# Reading a nanobody interface on an actinomycete alcohol dehydrogenase

The surface covered by this nanobody, on an alcohol dehydrogenase from Actinomycetes, consisted of a short strand with an accessible backbone edge, two helical stretches and the adjoining loops. All structures and binding effects described here came from computation rather than experiment.

Target sequence: MGGNERAPGPDWQILGDHVPGTYAEYVRVPVECVFPKPAALSWAEAASLPLVGLTTYRALFSRAGLRKGESLLVLGAGGGVATMAVRLASGVGCPVWVTSSAAHKIEAARSLGAAGGVSYRDPAWPEAARALSPDGTGFDVVLDPVGTWEGALHAVRPGGRVVVLGSAAAERAELDVRRFYFGQFDLLGTTMGSPADFAALFELIGRFGIAAPPVGKEFPLEDAAAAHRHLESGDGFGKVILRM

Starting nanobody: QVQLVESGGGLVQAGGSLRLACIASGRTSRITQTAWFRQAPGKEREFVAAIFSNGRGTYYGESVKGRFTISRDNAKNTVYLQMNRLKPEDTAVYFCAARSVAYASGGNQEFYDFWGQGTQVTVSS

The predicted pose of the binder on its target:
Amino acid sequence: MGGNERAPGPDWQILGDHVPGTYAEYVRVPVECVFPKPAALSWAEAASLPLVGLTTYRALFSRAGLRKGESLLVLGAGGGVATMAVRLASGVGCPVWVTSSAAHKIEAARSLGAAGGVSYRDPAWPEAARALSPDGTGFDVVLDPVGTWEGALHAVRPGGRVVVLGSAAAERAELDVRRFYFGQFDLLGTTMGSPADFAALFELIGRFGIAAPPVGKEFPLEDAAAAHRHLESGDGFGKVILRM
Amino acid sequence: QVQLVESGGGLVQAGGSLRLACIASGRTSRITQTAWFRQAPGKEREFVAAIFSNGRGTYYGESVKGRFTISRDNAKNTVYLQMNRLKPEDTAVYFCAARSVAYASGGNQEFYDFWGQGTQVTVSS
């Protein structure tokens, strides 16, 4: 149960156990992990950001160096990283395209700010994506949360950057050496970001008025069991929030 | 919603030319790719040509490659099919179709979301 001594919530001493560590009204954390809540976000919205927002910020900005006006292709639509990437990149003024197996996921991405999408059910999808890029030569940045390296490298423009943070499509990949160095590509790995990345994410959200990930469900803290059953059911959309 | 209206069909002698137009209206910003299909009596619907909304990515069926040209005028929300060196085998109802998702081939009719009513092209010998 997370080892809390105080009702209605557990205490921070349980944070190092096998349960989630913030089931309490107050927790003790290192000071470098504490950040002011952005004024533009509700408490529920701010609570939903840390993992997905941090990972996405690092991939796009800290690793890839995405700048306003540069084009972004996100491989896959509908995942947390993919939807946050669309929001962040379109919010700062980047044209964004996605790939998906499903037209309705592409339409959902359009509602978040994407310009459109390409089906990856077509094995020639990288050529279609390249042709749809703003100047027809490929995207400045390709975000690959699924590990489709060869396709990503065919969709990125010469001199562009590919950021990889998942292996759902493949654990291993082959790389055409001549094509890679003639294209002058950057192929970048990334993981969860640092406290500095988190601070920068909050500043970016505030400066450009970027929406947080959807809040799916709120539960009172005393109903933590119901919140866990909701997560285990897989029925929800958006983040699950425990409210004090 | 997107509506598609075809025009330019008619009767033409073998070896002649026709230009079909497909005019889109409604929420046309949802269109990423537009295609022409055709269906002769008693035959299955056949892919003719496709083009992306930005004018790039043109694709052709084998039976029309080199004779037909697809193009678009974004200012008029119109996609054209220029049909040259027409043969009696090109006789069919020609349908305009559009979709919100792009494919490199363009040929799978199951993936098109919006369809016009069709225009008849008849090529006499």

Numbering is sequential along each chain and follows no antibody scheme. In the starting model, CDR3 lay along the strand, with binder A102 forming backbone hydrogen bonds to target G117 and S119. CDR2 covered the helix bearing target A128, A131 and L132, plus the loop after it, while CDR1 reached target R110 on the other helix. Each variant was built on the current lead, meaning the best design so far, and compared with it. Mutations always refer to the nanobody.

## CDR1, CDR2 and the target helices

The predicted effect of Y59->T in CDR2 was positive. Neither tyrosine nor threonine held a steady contact with the target, but binder R56 gained a hydrogen bond to the backbone of target S133. The smaller side chain may have let CDR2 settle differently against that loop. This variant became the current lead.

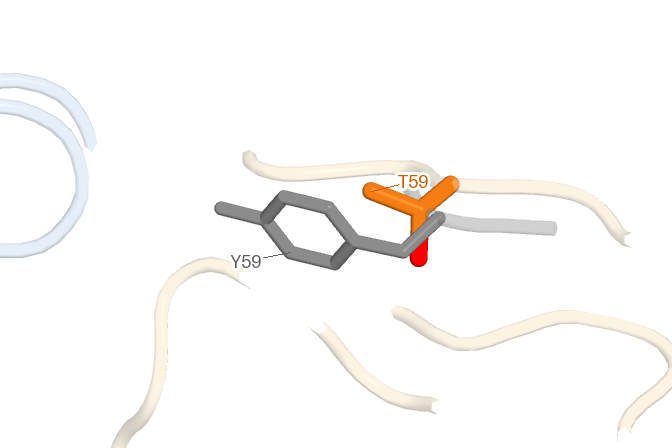
Y59->T has no target residue near enough to draw; in the close-ups, old side chains are gray, new ones orange and target residues blue. The close-ups each come from a single predicted structure, whose polar contacts are dashed; the discussion ignores those that don't recur across predictions.

T32->V in CDR1 was predicted to be harmless, though no better. Threonine had rested against target W97 and L132 and hydrogen-bonded to target R110. Valine, similar in shape but lacking the hydroxyl, kept only the W97 contact, which suggested that the hydrogen bond contributed little on balance. The lead kept T32.

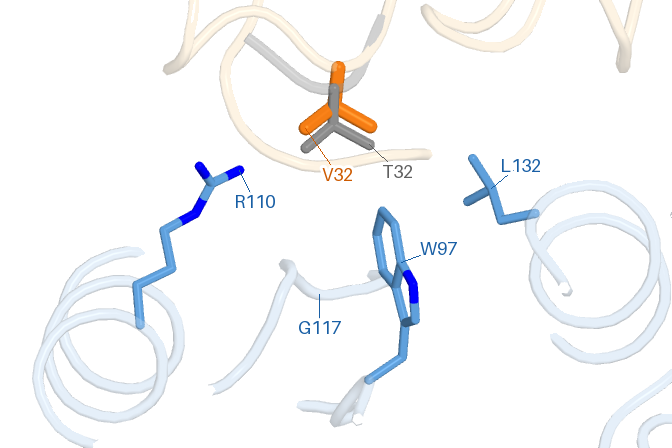
T32->V is shown with target W97, R110, G117 and L132.

T32->R + F52->M was expected to reduce affinity sharply. In the lead, binder T32 sat by target R110, and the ring of binder F52 covered target A128, A131 and L132. The variant could not be placed reliably on the target. A long, positive arginine beside R110 and the loss of a flat ring over the helix were both plausible causes, but their effects could not be separated. Neither mutation was kept.

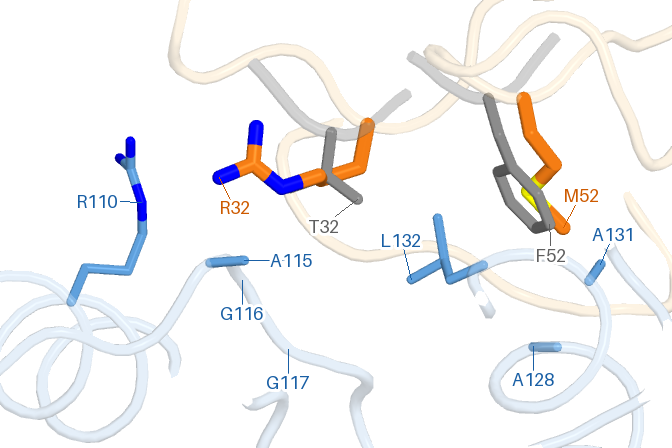
T32->R + F52->M is shown with target residues including R110, G117, A128, A131 and L132.

R30->W + F111->Y was predicted to be helpful. In CDR1, R30 had formed a salt bridge with target E107 and a backbone hydrogen bond to target R110, whereas tryptophan only grazed those residues. Binder position 111, in CDR3, had no persistent target contact before or after. The contacts did not explain the gain, although the salt bridge was evidently dispensable in this pairing. Both mutations joined T59 in the current lead.

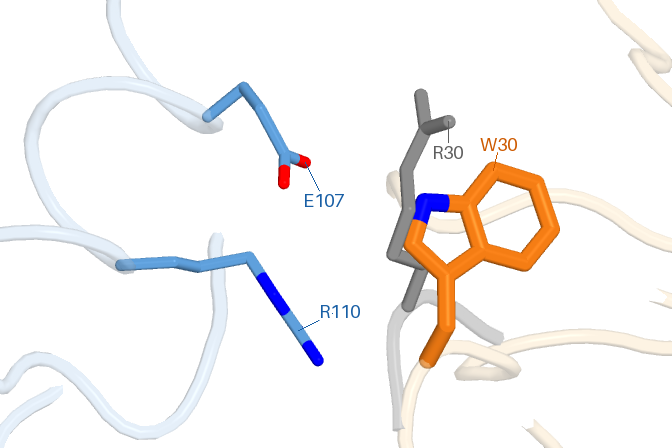
R30->W appears beside target E107 and R110.

For N54->F + R56->I in CDR2, the predicted effect was strongly negative. Binder N54 had hydrogen-bonded to the backbone of target A131 and touched L132, while phenylalanine lay against target W97 and L132 without that bond. Binder R56 had bonded to the backbone of target A131 and S133 and leaned on A131, D135 and G136. Isoleucine managed only a backbone-to-backbone bond with A131 and contact with G136.

The changes spread further. Binder G57 gained a backbone bond to target A131, and binder V101 and Y103 picked up contacts, but binder T32 left target W97, and binder A102 lost its contact with target V118 and its backbone bond to S119. The new nonpolar contacts apparently could not replace well-placed hydrogen bonds, and the pair was dropped.

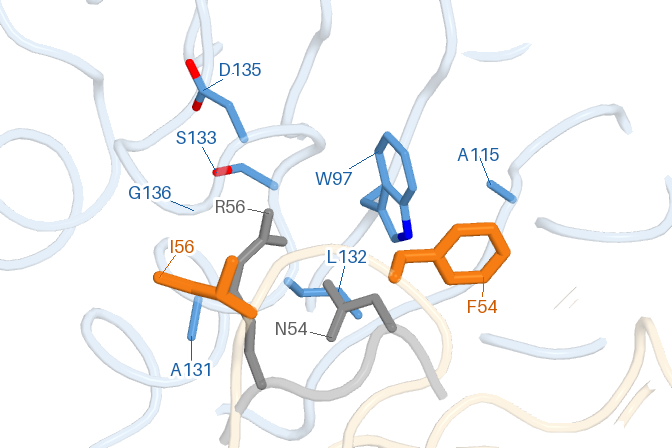
N54->F + R56->I is drawn with target W97, A115, A131, L132, S133, D135 and G136.

## CDR3 at the strand, and CDR2 alongside

V101->N was predicted to be very harmful. This CDR3 valine had nestled against target A103, I106 and S119, where helix met strand, and with asparagine no dependable binding arrangement emerged. The two side chains are similar in size, so the likely problem was a polar amide giving up water to enter a largely nonpolar spot. Valine stayed.

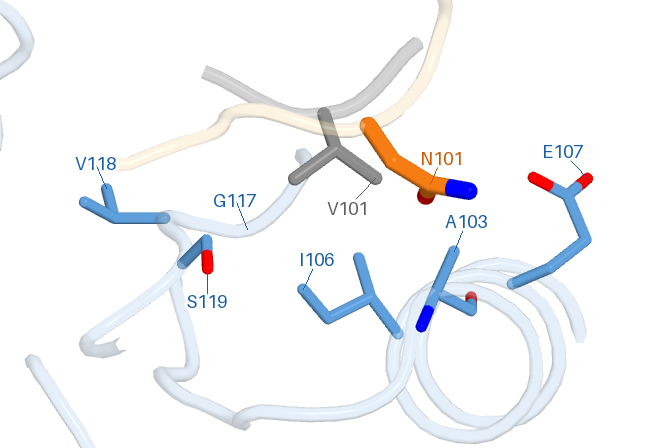
V101->N is laid onto the earlier design's pose, among target A103, I106, E107, G117, V118 and S119.

F52->L + A104->L had a large negative predicted effect. Binder F52 had covered target A128, A131 and L132, and binder A104 had touched target A124. The variant's placement was too uncertain to read new contacts. Both positions remained hydrophobic, so shape probably mattered: leucine may have been a poor substitute for the ring, too bulky for the alanine site, or both. The lead was unchanged.

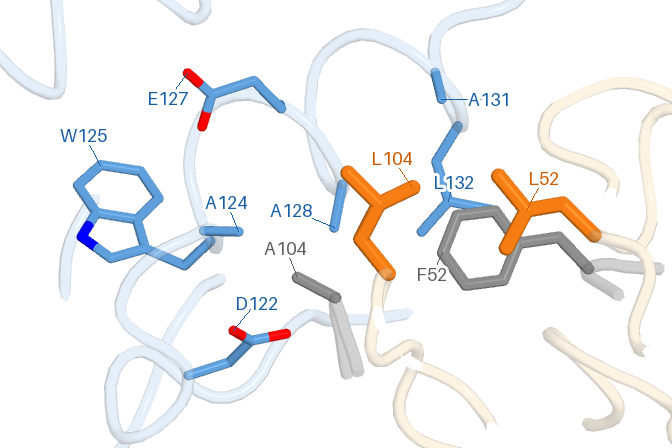
F52->L + A104->L is shown with target D122, A124, W125, E127, A128, A131 and L132.

R56->S + S105->G was expected to reduce affinity greatly. Binder R56 had stretched along the target loop from S133 to G136, and the backbone of binder S105 had hydrogen-bonded to target D122. No trustworthy complex was obtained for the variant. Serine lacks arginine's reach, and glycine could have loosened CDR3, but either might have dominated. Both were discarded.

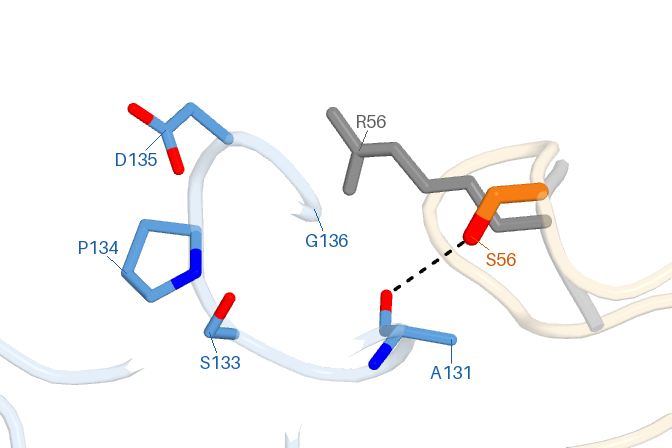
R56->S is shown against target A131, S133, P134, D135 and G136.

## The CDR1 rim and the base of CDR3

S29->D + R99->S was expected to enhance affinity. Binder residue 29 kept its backbone hydrogen bond to target R110, binder position 99 made no stable target contact in either form, and binder T32 lost its contact with target W97. These contacts offered no clear explanation. Both mutations made the nanobody less positive, which might have eased its approach to R110. The pair was carried into the current lead.

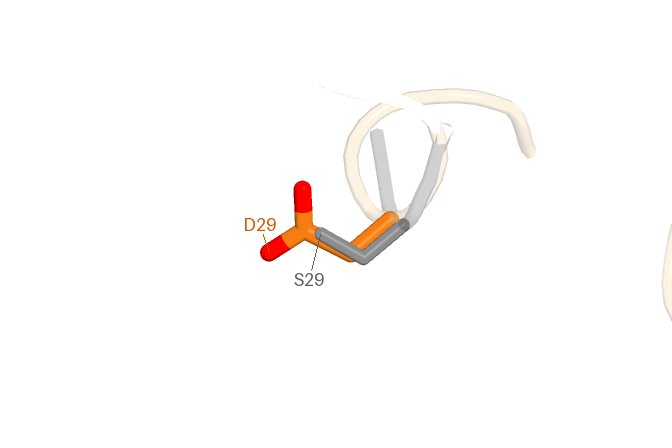
S29->D is shown alone, with no target residue close enough to be drawn.

## The strand edge and the neighbouring helix and loops

The predicted effect of A102->G + S105->W was severely negative. Binder A102 had paired its backbone with target G117 and S119 while touching V118 and L132, and binder S105 had bonded through its backbone to target D122. The variant found no convincing position. Glycine can make the same backbone bonds, but it removes a methyl group and adds flexibility, while tryptophan may have been too large. Neither was retained.

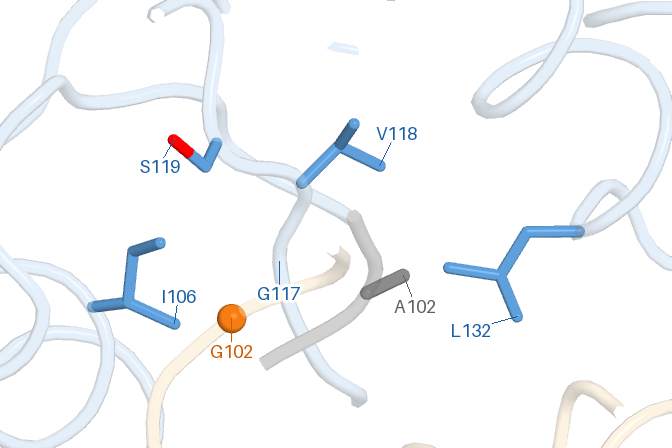
A102->G is overlaid on the earlier design's pose, with target I106, G117, V118, S119 and L132.

Y103->V in CDR3 was predicted to be highly harmful. Tyrosine had lain against target S119, whereas valine touched target D122. Binder A104 shifted from target D122 toward A128, binder V101 gained contact with target V118, and binder T32 lost its bond to target R110. Because T32->V had lost that bond harmlessly, the likelier cause was the missing ring over the strand and the resulting shift in CDR3. The lead kept its tyrosine.

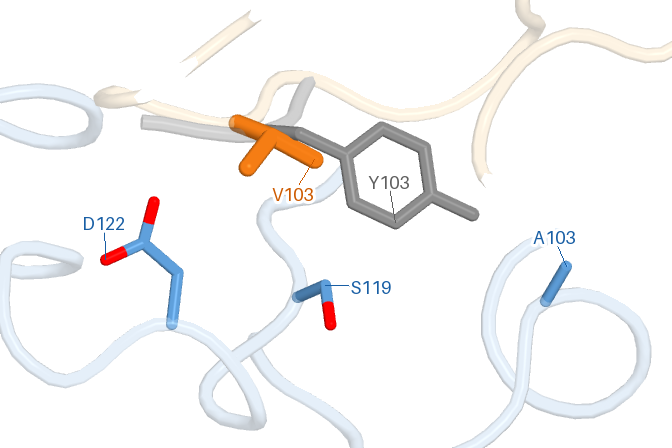
Y103->V appears with target A103, S119 and D122.

R56->P + S105->L was expected to reduce affinity by a wide margin. The lead's hydrogen bonds from binder R56 to target A131 and S133, and from binder S105 to target D122, could not be traced in a variant with no reliable placement. Proline has no hydrogen-bond donor and restricts the backbone, while leucine may have crowded the region near D122. The pair was set aside.

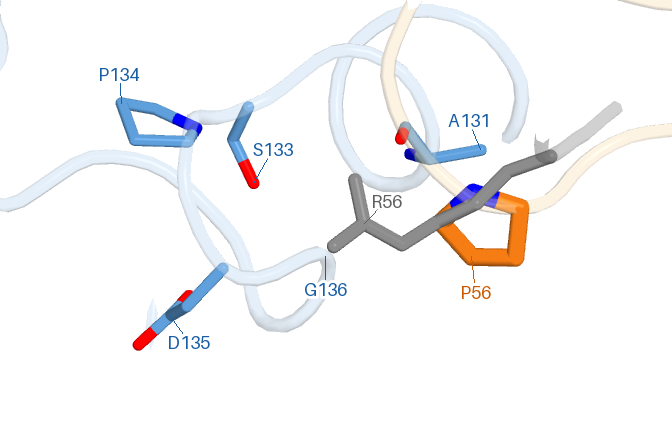
R56->P is superimposed on the earlier design's pose, beside target A131, S133, P134, D135 and G136.

With R56->Y + A104->W, the predicted effect was strongly negative. Binder R56 had followed the loop around target S133, and binder A104 had fitted against target D122 and A124. How the variant would sit remained unresolved. Tyrosine may have failed to reproduce arginine's bonds to the target backbone, or tryptophan may have overfilled a space suited to a methyl group. The lead stayed as it was.

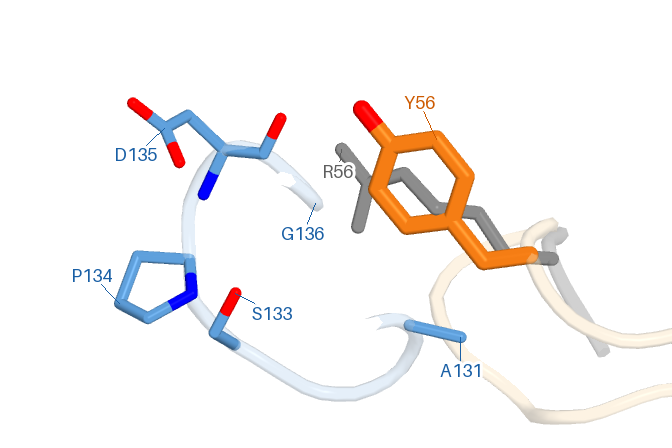
R56->Y is drawn next to target A131, S133, P134, D135 and G136.

D29->S + F52->N was predicted to be very harmful. Restoring serine at binder position 29 preserved the backbone bond to target R110. Asparagine at 52 kept contact with target L132 but lost A128 and A131, and binder R56 lost its hold on target A131 and S133. New contacts from binder V101 to target V118 and from binder A104 to target A128 did not compensate. This suggested that the ring helped seat CDR2, although removing the charge at 29 could also have contributed. The variant was not kept.

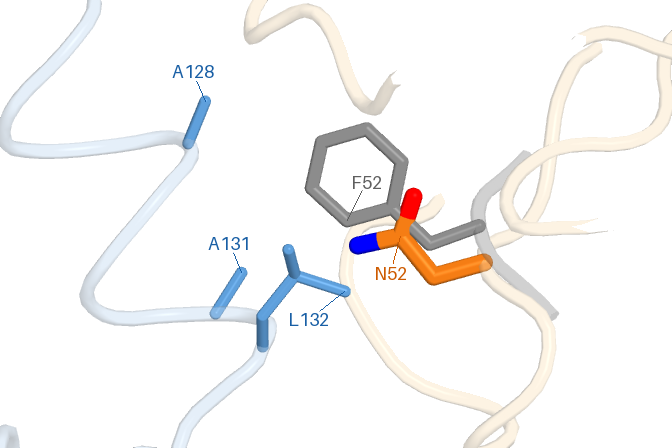
F52->N is shown facing target A128, A131 and L132.

## The whole interface

The best design overall carried S29->D + R30->W + Y59->T + R99->S + F111->Y. Together these mutations were expected to enhance affinity greatly over the start, and the interface was modelled with confidence.

Final nanobody: QVQLVESGGGLVQAGGSLRLACIASGRTDWITQTAWFRQAPGKEREFVAAIFSNGRGTTYGESVKGRFTISRDNAKNTVYLQMNRLKPEDTAVYFCAASSVAYASGGNQEYYDFWGQGTQVTVSS

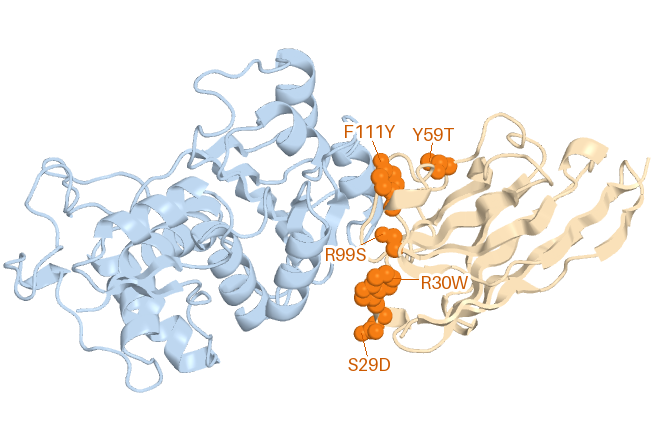
The final complex shows the target in pale blue and the binder in pale orange, with side chains that differ from the start as orange spheres.

The predictions favored preserving the central contacts and making changes around them. In CDR3, the clearest preferences, each isolated by a single mutation, were nonpolar V101 against target A103 and I106, and aromatic Y103 over target S119. Binder S100 bonded to target E107 and R110 but was never varied. Binder D113, also untested, ended up near the like-charged target E107.

Evidence at the other central positions came only from paired mutations. It favored small side chains at binder A102, A104 and S105, with backbone hydrogen bonds to the target strand and D122. In CDR2, it favored an aromatic F52 over the helix, with N54 and the long R56 donating hydrogen bonds to the target backbone. Binder position 32 accepted either threonine or valine.

The predictions argued against polar replacements at the nonpolar contacts, bulky residues or glycine at the small CDR3 positions, and trading CDR2's hydrogen-bond donors for hydrophobic side chains.